Client: A tryptophan on a loop of my target, a bacterial DUF2199 domain-containing protein, touches both the opening loop and the helix of my minibinder.

The target sequence is: MAHERCEQCGNQTPPWDTIHCGSGDGHYELLCTSCFNARIAESAGFTDFENVRLDPIQLIDCEGDAHQFHFQLRLLGARIALDGFELQGELPAGYRFQLIGEADDDVFVLLGRLIEKIRRALSFRHVDFRERRIIDSMVRGRIEWDESQPGHLPLVVVDGKEVLWDDLGRMLMSMEGWQFRLEIADPSDEL

The starting binder is: MPDDRRLELNGVYARVVPAPDPGYAYLDVRIDEGDRVIFDRRKSDRRRVGWLFALLLAIARRR

Predicted structure:
Amino acid sequence: MAHERCEQCGNQTPPWDTIHCGSGDGHYELLCTSCFNARIAESAGFTDFENVRLDPIQLIDCEGDAHQFHFQLRLLGARIALDGFELQGELPAGYRFQLIGEADDDVFVLLGRLIEKIRRALSFRHVDFRERRIIDSMVRGRIEWDESQPGHLPLVVVDGKEVLWDDLGRMLMSMEGWQFRLEIADPSDEL
Amino acid sequence: MPDDRRLELNGVYARVVPAPDPGYAYLDVRIDEGDRVIFDRRKSDRRRVGWLFALLLAIARRR
């Protein structure tokens, strides 16, 4: 499963970097993200897009634990998106962060901003997972599809760990009668 | 429940279409950029499709 090759460049492509690109006739071509970006840039006439590959990095969180982040650069119309994420096996899991830029932005400047966003998130701890408790009445995370409850309830990812909706609810029971404000921001914003 | 989310906002169109393979979905994307139309269809695991859908919504809101 980890041995697929990009049909354009021939390189072995990890599953997190694959795109199955179709043209509507039921046939799908497997491309790495770089080759897919190049096709979009060519078809759209973008000449200022830097289609670089970015090596993973290691960052240390506030508890001293190491986290390895992989990056993916995607061209989406006149915009680019830069993702930074952890893996479990060969699939994204854990922390994930995104920034949106312009197609002609300096990708390494955008990467620097993404790394600072990651470092800030790694400086927080919101849940004591041993005690299953919200530490300081503050939770930052992201909302995700829960495959165990498809189309019903989401899960959230807090401190890089999946929290099922029901488990979040159980944590909130200790805060009965307290007030909250729910703020939801798009993937490229900061909370 | 199948993931059938869709978006049409500020020249960005996206539609999640269920795929027969368990845990996969199709994502149709169309982006209007002036006189040009960028269109693709891709198949990926549902989590990555969801992440791309969220990016497209954020892009659409910025236009």
């Amino acid at each position: 499963m980890a041995h697929e090759r990009c049909e354009q460049c021939g390189n072995q492509t990890p599953p997190w970097d694959t795109i199955h690109c179709g043209s509507g006739d039921g046939h799908y071509e497997l491309l790495c993200t770089s080759c897919f970006n190049a096709r979009i840039a060519e078809s759209a006439g973008f000449t200022d897009f830097e289609n670089v590959r970015l090596d993973p990095i290691q960052l240390i969180d506030c508890e001293g634990d190491a986290h390895q982040f992989h990056f993916q650069l995607r061209l989406l119309g006149a915009r680019i998106a830069l993702d930074g994420f952890e893996l479990q096996g060969e699939l994204p899991a854990g922390y994930r962060f995104q920034l949106i830029g312009e197609a002609d932005d300096d990708v390494f400047v955008l990467l620097g901003r993404l790394i600072e966003k990651i470092r800030r998130a790694l400086s927080f701890r919101h849940v004591d997972f041993r005690e299953r408790r919200i530490i300081d009445s503050m939770v930052r995370g992201r909302i995700e599809w829960d495959e165990s409850q498809p189309g019903h309830l989401p899960l959230v990812v807090v401190d890089g760990k999946e929290v099922l909706w029901d488990d979040l609810g159980r944590m909130l029971m200790s805060m009965e009668g307290w007030q909250f404000r729910l703020e939801i921001a798009d993937p490229s914003d900061e909370l | 429940m199948p993931d059938d989310r869709r978006l049409e906002l500020n020249g960005v169109y996206a539609r999640v279409v269920p795929a027969p393979d368990p845990g996969y979905a199709y994502l149709d994307v169309r982006i209007d950029e002036g006189d040009r139309v960028i269109f693709d269809r891709r198949k990926s695991d549902r989590r990555r499709v969801g992440w791309l859908f969220a990016l497209l919504l954020a892009i659409a809101r910025r236009r």

Consultant: Every structure and every shift in binding we discuss is a computed prediction, not a measurement.

Client: The first round mutates isoleucine 31 to valine, on the binder's third strand. The isoleucine rests against target Leu76 and Gly77. What happens?

Consultant: The variant is predicted to bind worse, so Ile31 stays. Valine only grazes target Gly77 and loses Leu76, probably because it is one carbon too short to reach.

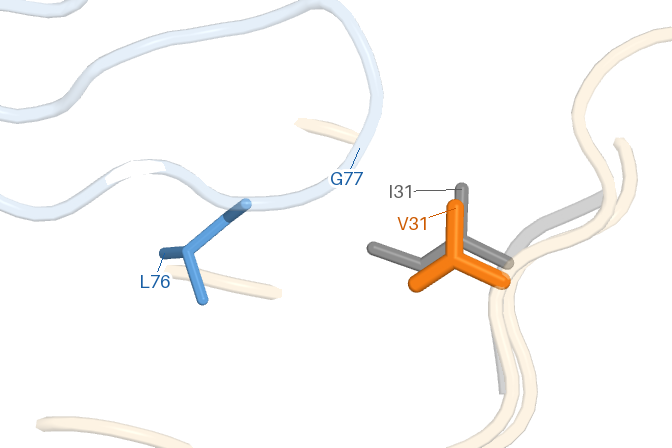
Isoleucine 31 to valine near target Leu76 and Gly77, with the old side chain gray, the new one orange and target residues blue. In every panel, a dashed line is a polar contact in that particular model; the text goes by what most predictions agree on, which may be fewer bonds.

Client: What about arginine 15 to alanine, arginine 36 to phenylalanine and phenylalanine 39 to tyrosine? Only Arg36, on the fourth strand, has a steady partner, target Ala44.

Consultant: Predicted binding is about the same, and none is kept. The binder shifts, setting its Phe36 against target Phe36 and Leu76, and its Tyr39 against target His20. Binder Glu33 loses its hydrogen bond to target Ala78, which may offset those gains.

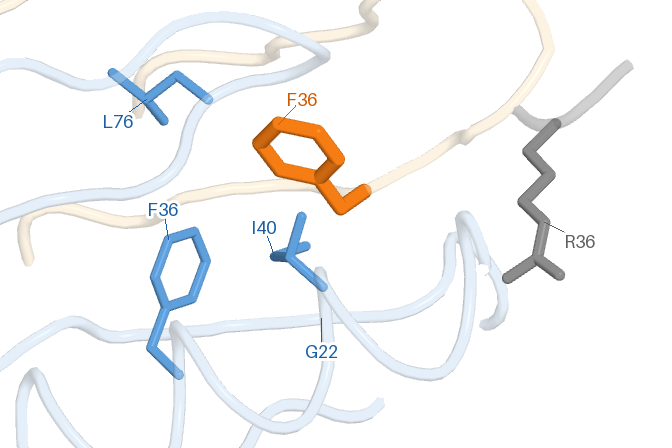
Arginine 36 to phenylalanine near target Phe36 and Leu76, with the old binder laid onto the new pose.

Client: Next come glutamate 33 to isoleucine and, in the helix, arginine 47 to leucine and leucine 55 to phenylalanine. Glu33 touches target Gly77 and Ala78, Arg47 pairs with target Glu144 and Glu162, and Leu55 nestles among target Leu76, Ala81, Gln98 and Ile100.

Consultant: This set underperforms badly in silico and is dropped. No reliable placement emerges. Lost polar bonds or crowding by the ring could be responsible, but the mutations cannot be separated.

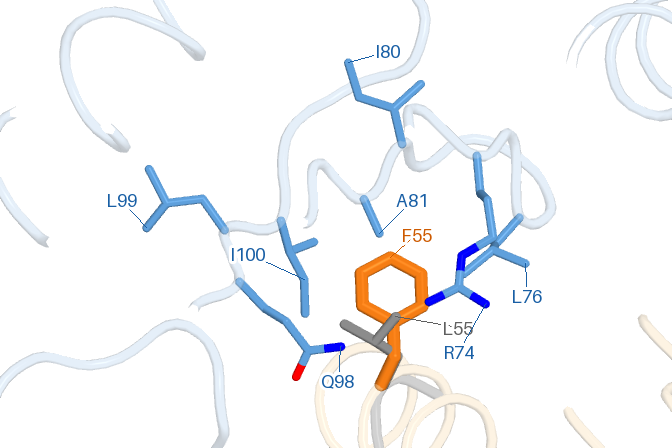
Leucine 55 to phenylalanine, laid onto the earlier pose, near target Leu76, Ala81, Gln98 and Ile100.

Client: How about leucine 9 to arginine, arginine 48 to asparagine and leucine 52 to aspartate? Leu9 has no steady contact. In the helix, Arg48 hydrogen-bonds to the backbone of target Pro15 and Thr18, and Leu52 brushes target Arg74 and Leu76.

Consultant: Together they are predicted to bind better, giving the best design so far. Asp52 forms a salt bridge with target Arg74, despite the like charge of target Asp83 nearby. Asn48 hydrogen-bonds to target Arg96, binder Trp51 switches its hydrogen bond from target Glu144 to Asp83, and Arg9 finds no partner. Polar partners for the two target arginines plausibly help, though no mutation earns sole credit.

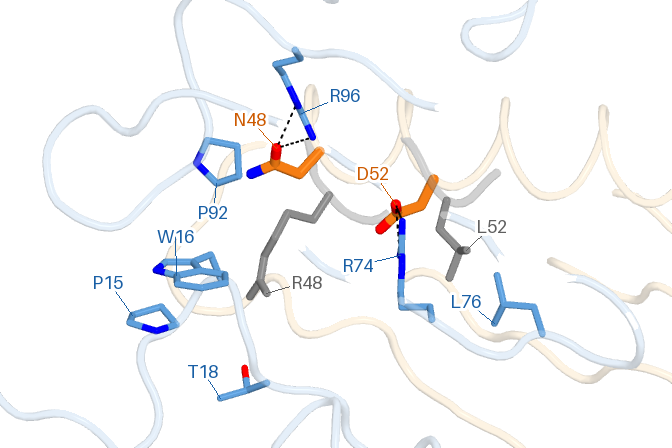
Arginine 48 to asparagine and leucine 52 to aspartate near target Pro15, Thr18, Arg74 and Arg96.

Client: From that design, what does alanine 58 to tyrosine do? This helix alanine lies against target Asp186.

Consultant: It is predicted to bind far worse, so alanine remains. Tyrosine reaches target Ile100 as well as Asp186, but other contacts go, including binder Trp51's with target Arg142. The bulky ring may nudge the helix out of its fit.

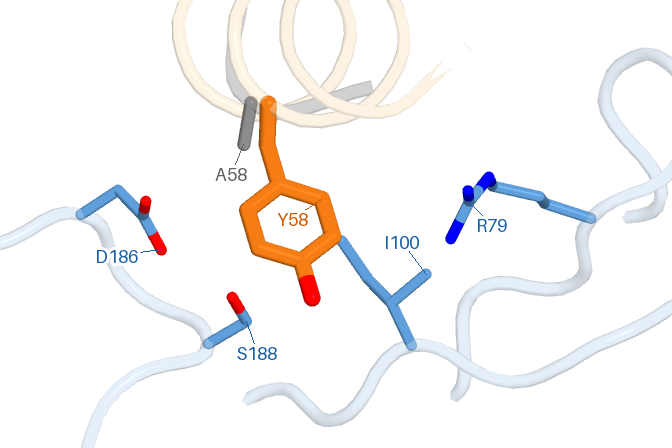
Alanine 58 to tyrosine near target Ile100 and Asp186.

Client: Another round combines aspartate 28 to proline, aspartate 40 to histidine and leucine 55 to glycine. Asp28 skims target Tyr28, Asp40 meets target His20, and Leu55 still sits by target Ala81 and Ile100.

Consultant: The combination heavily underperforms in silico and is discarded. Its position on the target is uncertain. Proline can disrupt a strand, while glycine removes packing and loosens a helix, so several causes are possible.

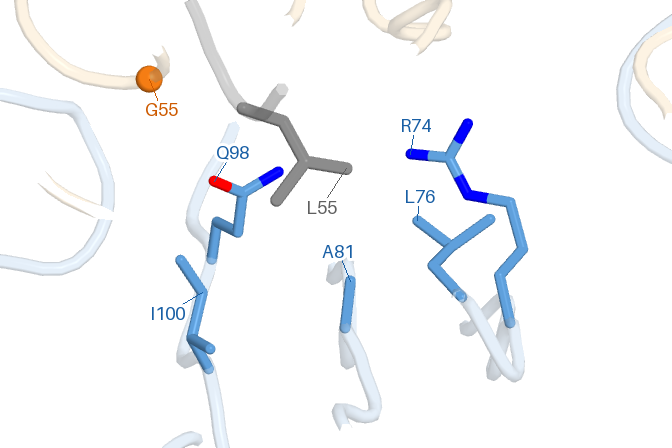
Leucine 55 to glycine, laid onto the earlier pose, near target Leu76, Ala81, Gln98 and Ile100.

Client: And aspartate 35 to glycine alone? This loop residue lightly touches target Gly22 and Arg39.

Consultant: That variant is predicted to bind much worse, and Asp35 stays. There is no dependable pose, and such faint contacts do not explain the loss. Perhaps glycine makes the turn before the fourth strand too flexible.

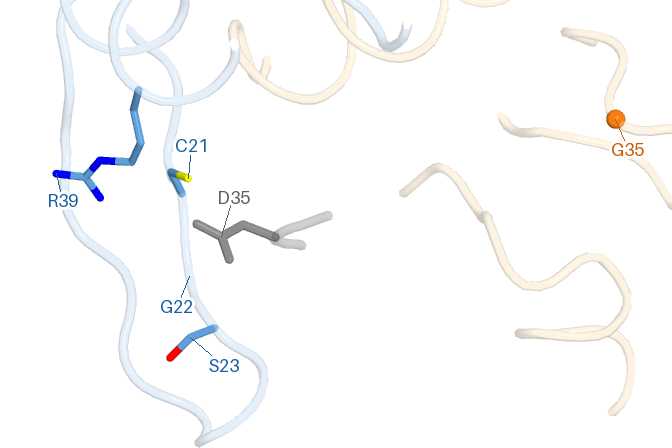
Aspartate 35 to glycine, laid onto the earlier pose, near target Gly22 and Arg39.

Client: What of phenylalanine 39 to glutamine with arginine 62 to histidine? Phe39 now leans on target Ile19. Arg62, at the helix end, touches target Ile100, makes a backbone hydrogen bond with target Arg79 and forms salt bridges with target Asp186 and Asp189.

Consultant: The pair underperforms in silico and is left behind. Gln39 has no lasting contact, and His62 keeps only the backbone bond. Lost packing at either position could be the cause.

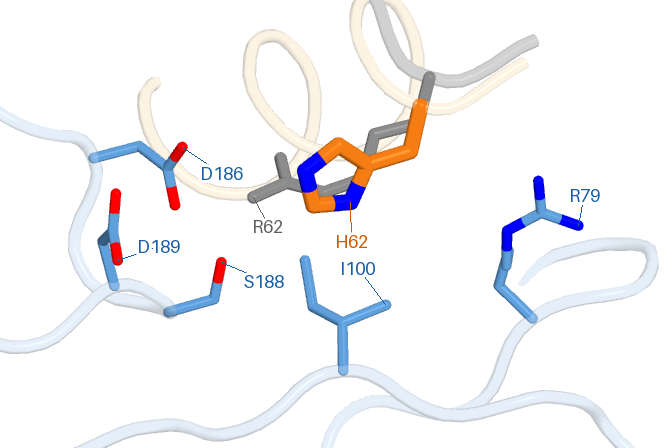
Arginine 62 to histidine near target Arg79, Ile100, Asp186 and Asp189.

Client: Suppose the only mutation is leucine 55 to glutamate, where leucine contacts target Leu76, Ala81, Gln98 and Ile100?

Consultant: It is predicted to bind worse, so leucine is retained. Glutamate gains a salt bridge with target Arg74, but loses target Ile100 and approaches the negative target Asp83. Burying a charge in this largely nonpolar patch probably costs more than the bridge repays.

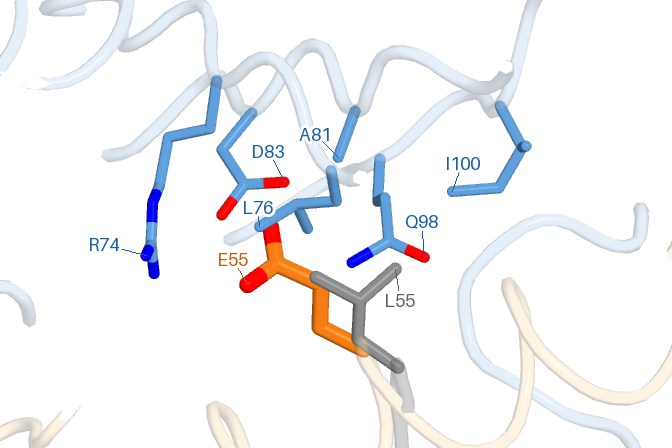
Leucine 55 to glutamate near target Arg74, Asp83 and Ile100.

Client: How does arginine 62 to lysine fare, given the arginine's bridges to target Asp186 and Asp189?

Consultant: It comes out level in silico, and Arg62 stays. Lysine lacks both bridges but keeps the backbone bond and lies along target Arg79 and Ile100, suggesting the bridges add little.

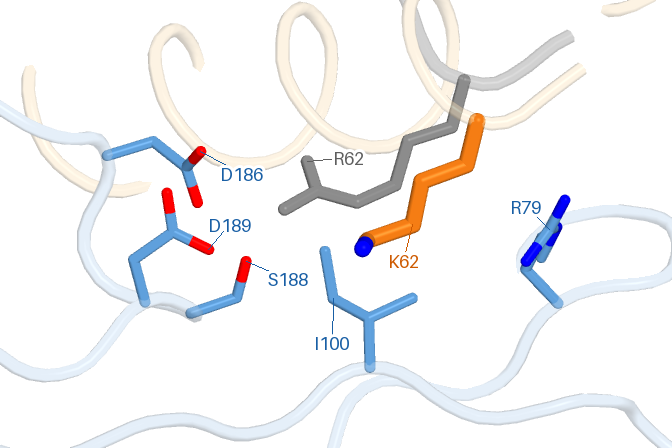
Arginine 62 to lysine near target Arg79, Ile100, Asp186 and Asp189.

Client: Then lysine 43 to arginine with aspartate 45 to asparagine? Neither fourth-strand residue holds a steady contact in this design.

Consultant: This pair outperforms the best design so far in silico, and both carry forward. Arg43 just reaches target His20, Asn45 grazes target Leu91, and binder Arg36 gains a hydrogen bond to the backbone of target Ser43. The light direct contacts explain little, so the benefit may be indirect.

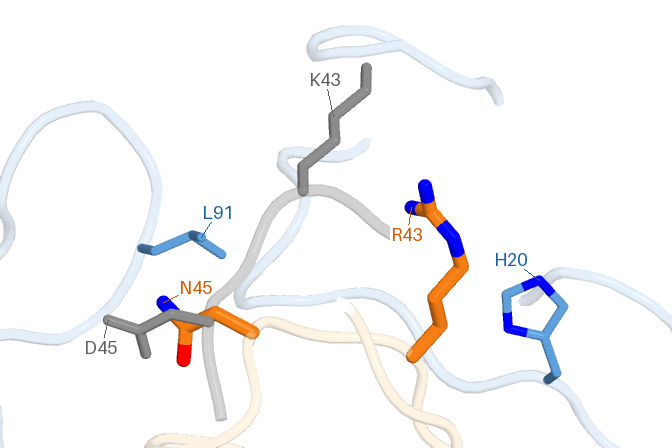
Lysine 43 to arginine and aspartate 45 to asparagine near target His20 and Leu91, with the old binder laid onto the new pose.

Client: On the same strand, what about aspartate 40 to tyrosine? The aspartate now sits against target Ile19 and Phe36.

Consultant: Tyrosine is predicted to bind better and joins the best design so far. It keeps both contacts and adds target Leu76, which binder Ile38 also gains and binder Leu55 loses. An aromatic ring likely suits these greasy neighbors better than a carboxylate.

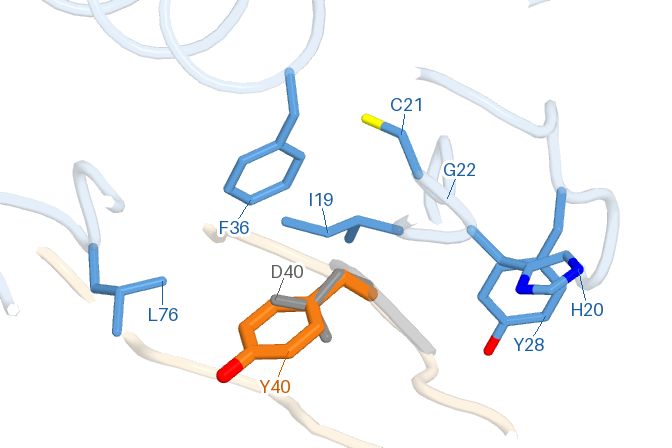
Aspartate 40 to tyrosine near target Ile19, Phe36 and Leu76.

Client: And arginine 5 to lysine, in the opening loop? The arginine rests on target Trp145.

Consultant: Predicted binding hardly moves, so Arg5 remains. Lysine makes no steady contact, which suggests this touch on the tryptophan is dispensable.

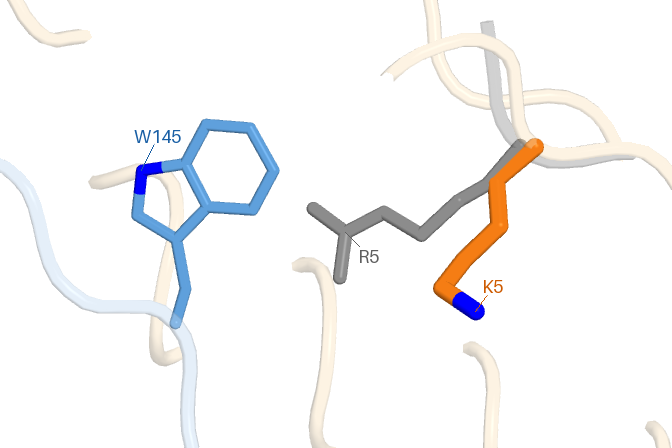
Arginine 5 to lysine near target Trp145.

Client: Consider phenylalanine 39 to tyrosine, arginine 43 to isoleucine and arginine 62 to glutamine. Phe39 now pairs backbones with target Gly22 and touches target Gly24, Arg43 brushes target His20, and Arg62 retains its salt bridges.

Consultant: The result is comparable in silico and is not adopted. Tyr39 keeps the pairing and adds target Ser23, Ile43 settles on target His20, and Gln62 hydrogen-bonds to target Arg79 without the bridges. Preserved backbone bonds may explain the tolerance.

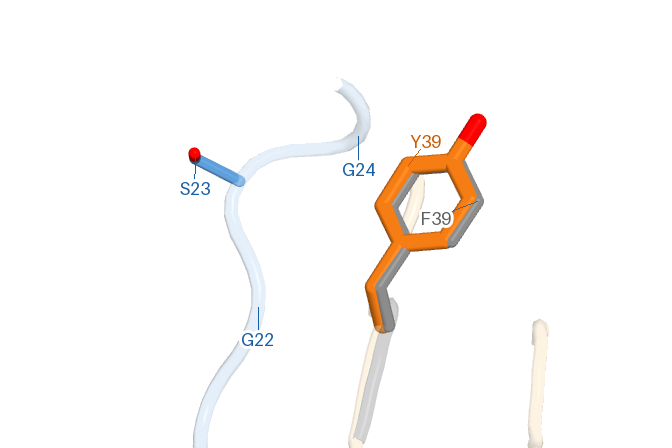
Phenylalanine 39 to tyrosine near target Gly22, Ser23 and Gly24.

Client: What about arginine 43 to tryptophan, tryptophan 51 to asparagine and alanine 54 to leucine? Arg43 skims target His20, and Ala54 meets target Pro187. Trp51 hydrogen-bonds to target Asp83 and contacts target Arg96, Phe97, Gln98, Arg142 and Pro187.

Consultant: This variant is predicted to bind about equally well and is not kept. Asn51 touches target Arg96 and hydrogen-bonds to target Glu144. Trp43 grazes target Pro15 and His20, and Leu54 grazes target Ile143. The contacts do not clearly explain why losing so much packing is tolerated.

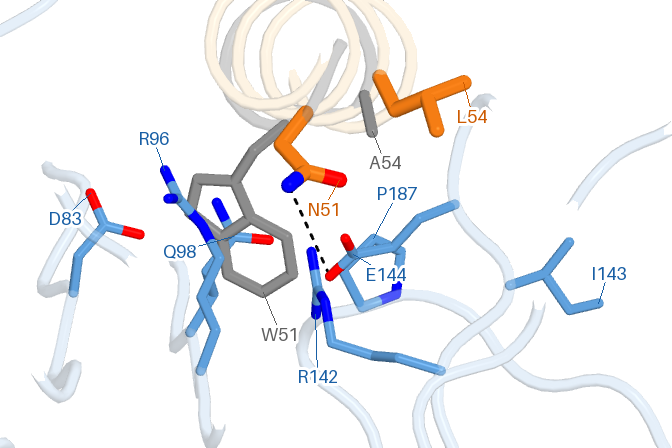
Tryptophan 51 to asparagine and alanine 54 to leucine near target Asp83, Arg96, Glu144 and Pro187.

Client: Which design is best overall?

Consultant: The one from the Tyr40 round, predicted to bind far better than the start. It also carries Arg9, Arg43, Asn45, Asn48 and Asp52.

Its sequence is: MPDDRRLERNGVYARVVPAPDPGYAYLDVRIDEGDRVIFYRRRSNRRNVGWDFALLLAIARRR

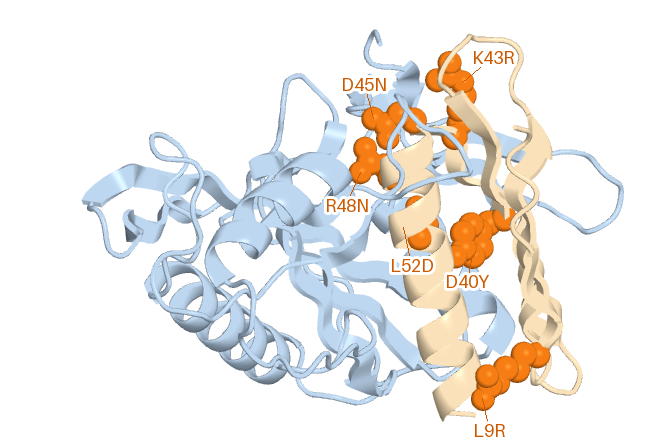
The whole final complex, with the target pale blue, the binder pale orange and side chains that differ from the start as orange spheres.

Client: So what does this target want from a binder?

Consultant: The predictions favor a strand and a helix working together. On the strand, binder positions 39 and 41 pair backbones with target Gly22 and His20, while an aromatic side chain at 40 covers target Ile19, Phe36 and Leu76. On the helix, they favor leucine at 55 against target Ala81 and Ile100, and a small residue at 58. Aspartate at 52 and asparagine at 48 face target Arg74 and Arg96, though their support comes from a combined round, as does that for binder Arg43 and Asn45.

Binder positions 5 and 62 tolerate lysine. The predictions argue against shortening Ile31, placing glycine at 35, burying a negative charge at 55 or putting a bulky ring at 58.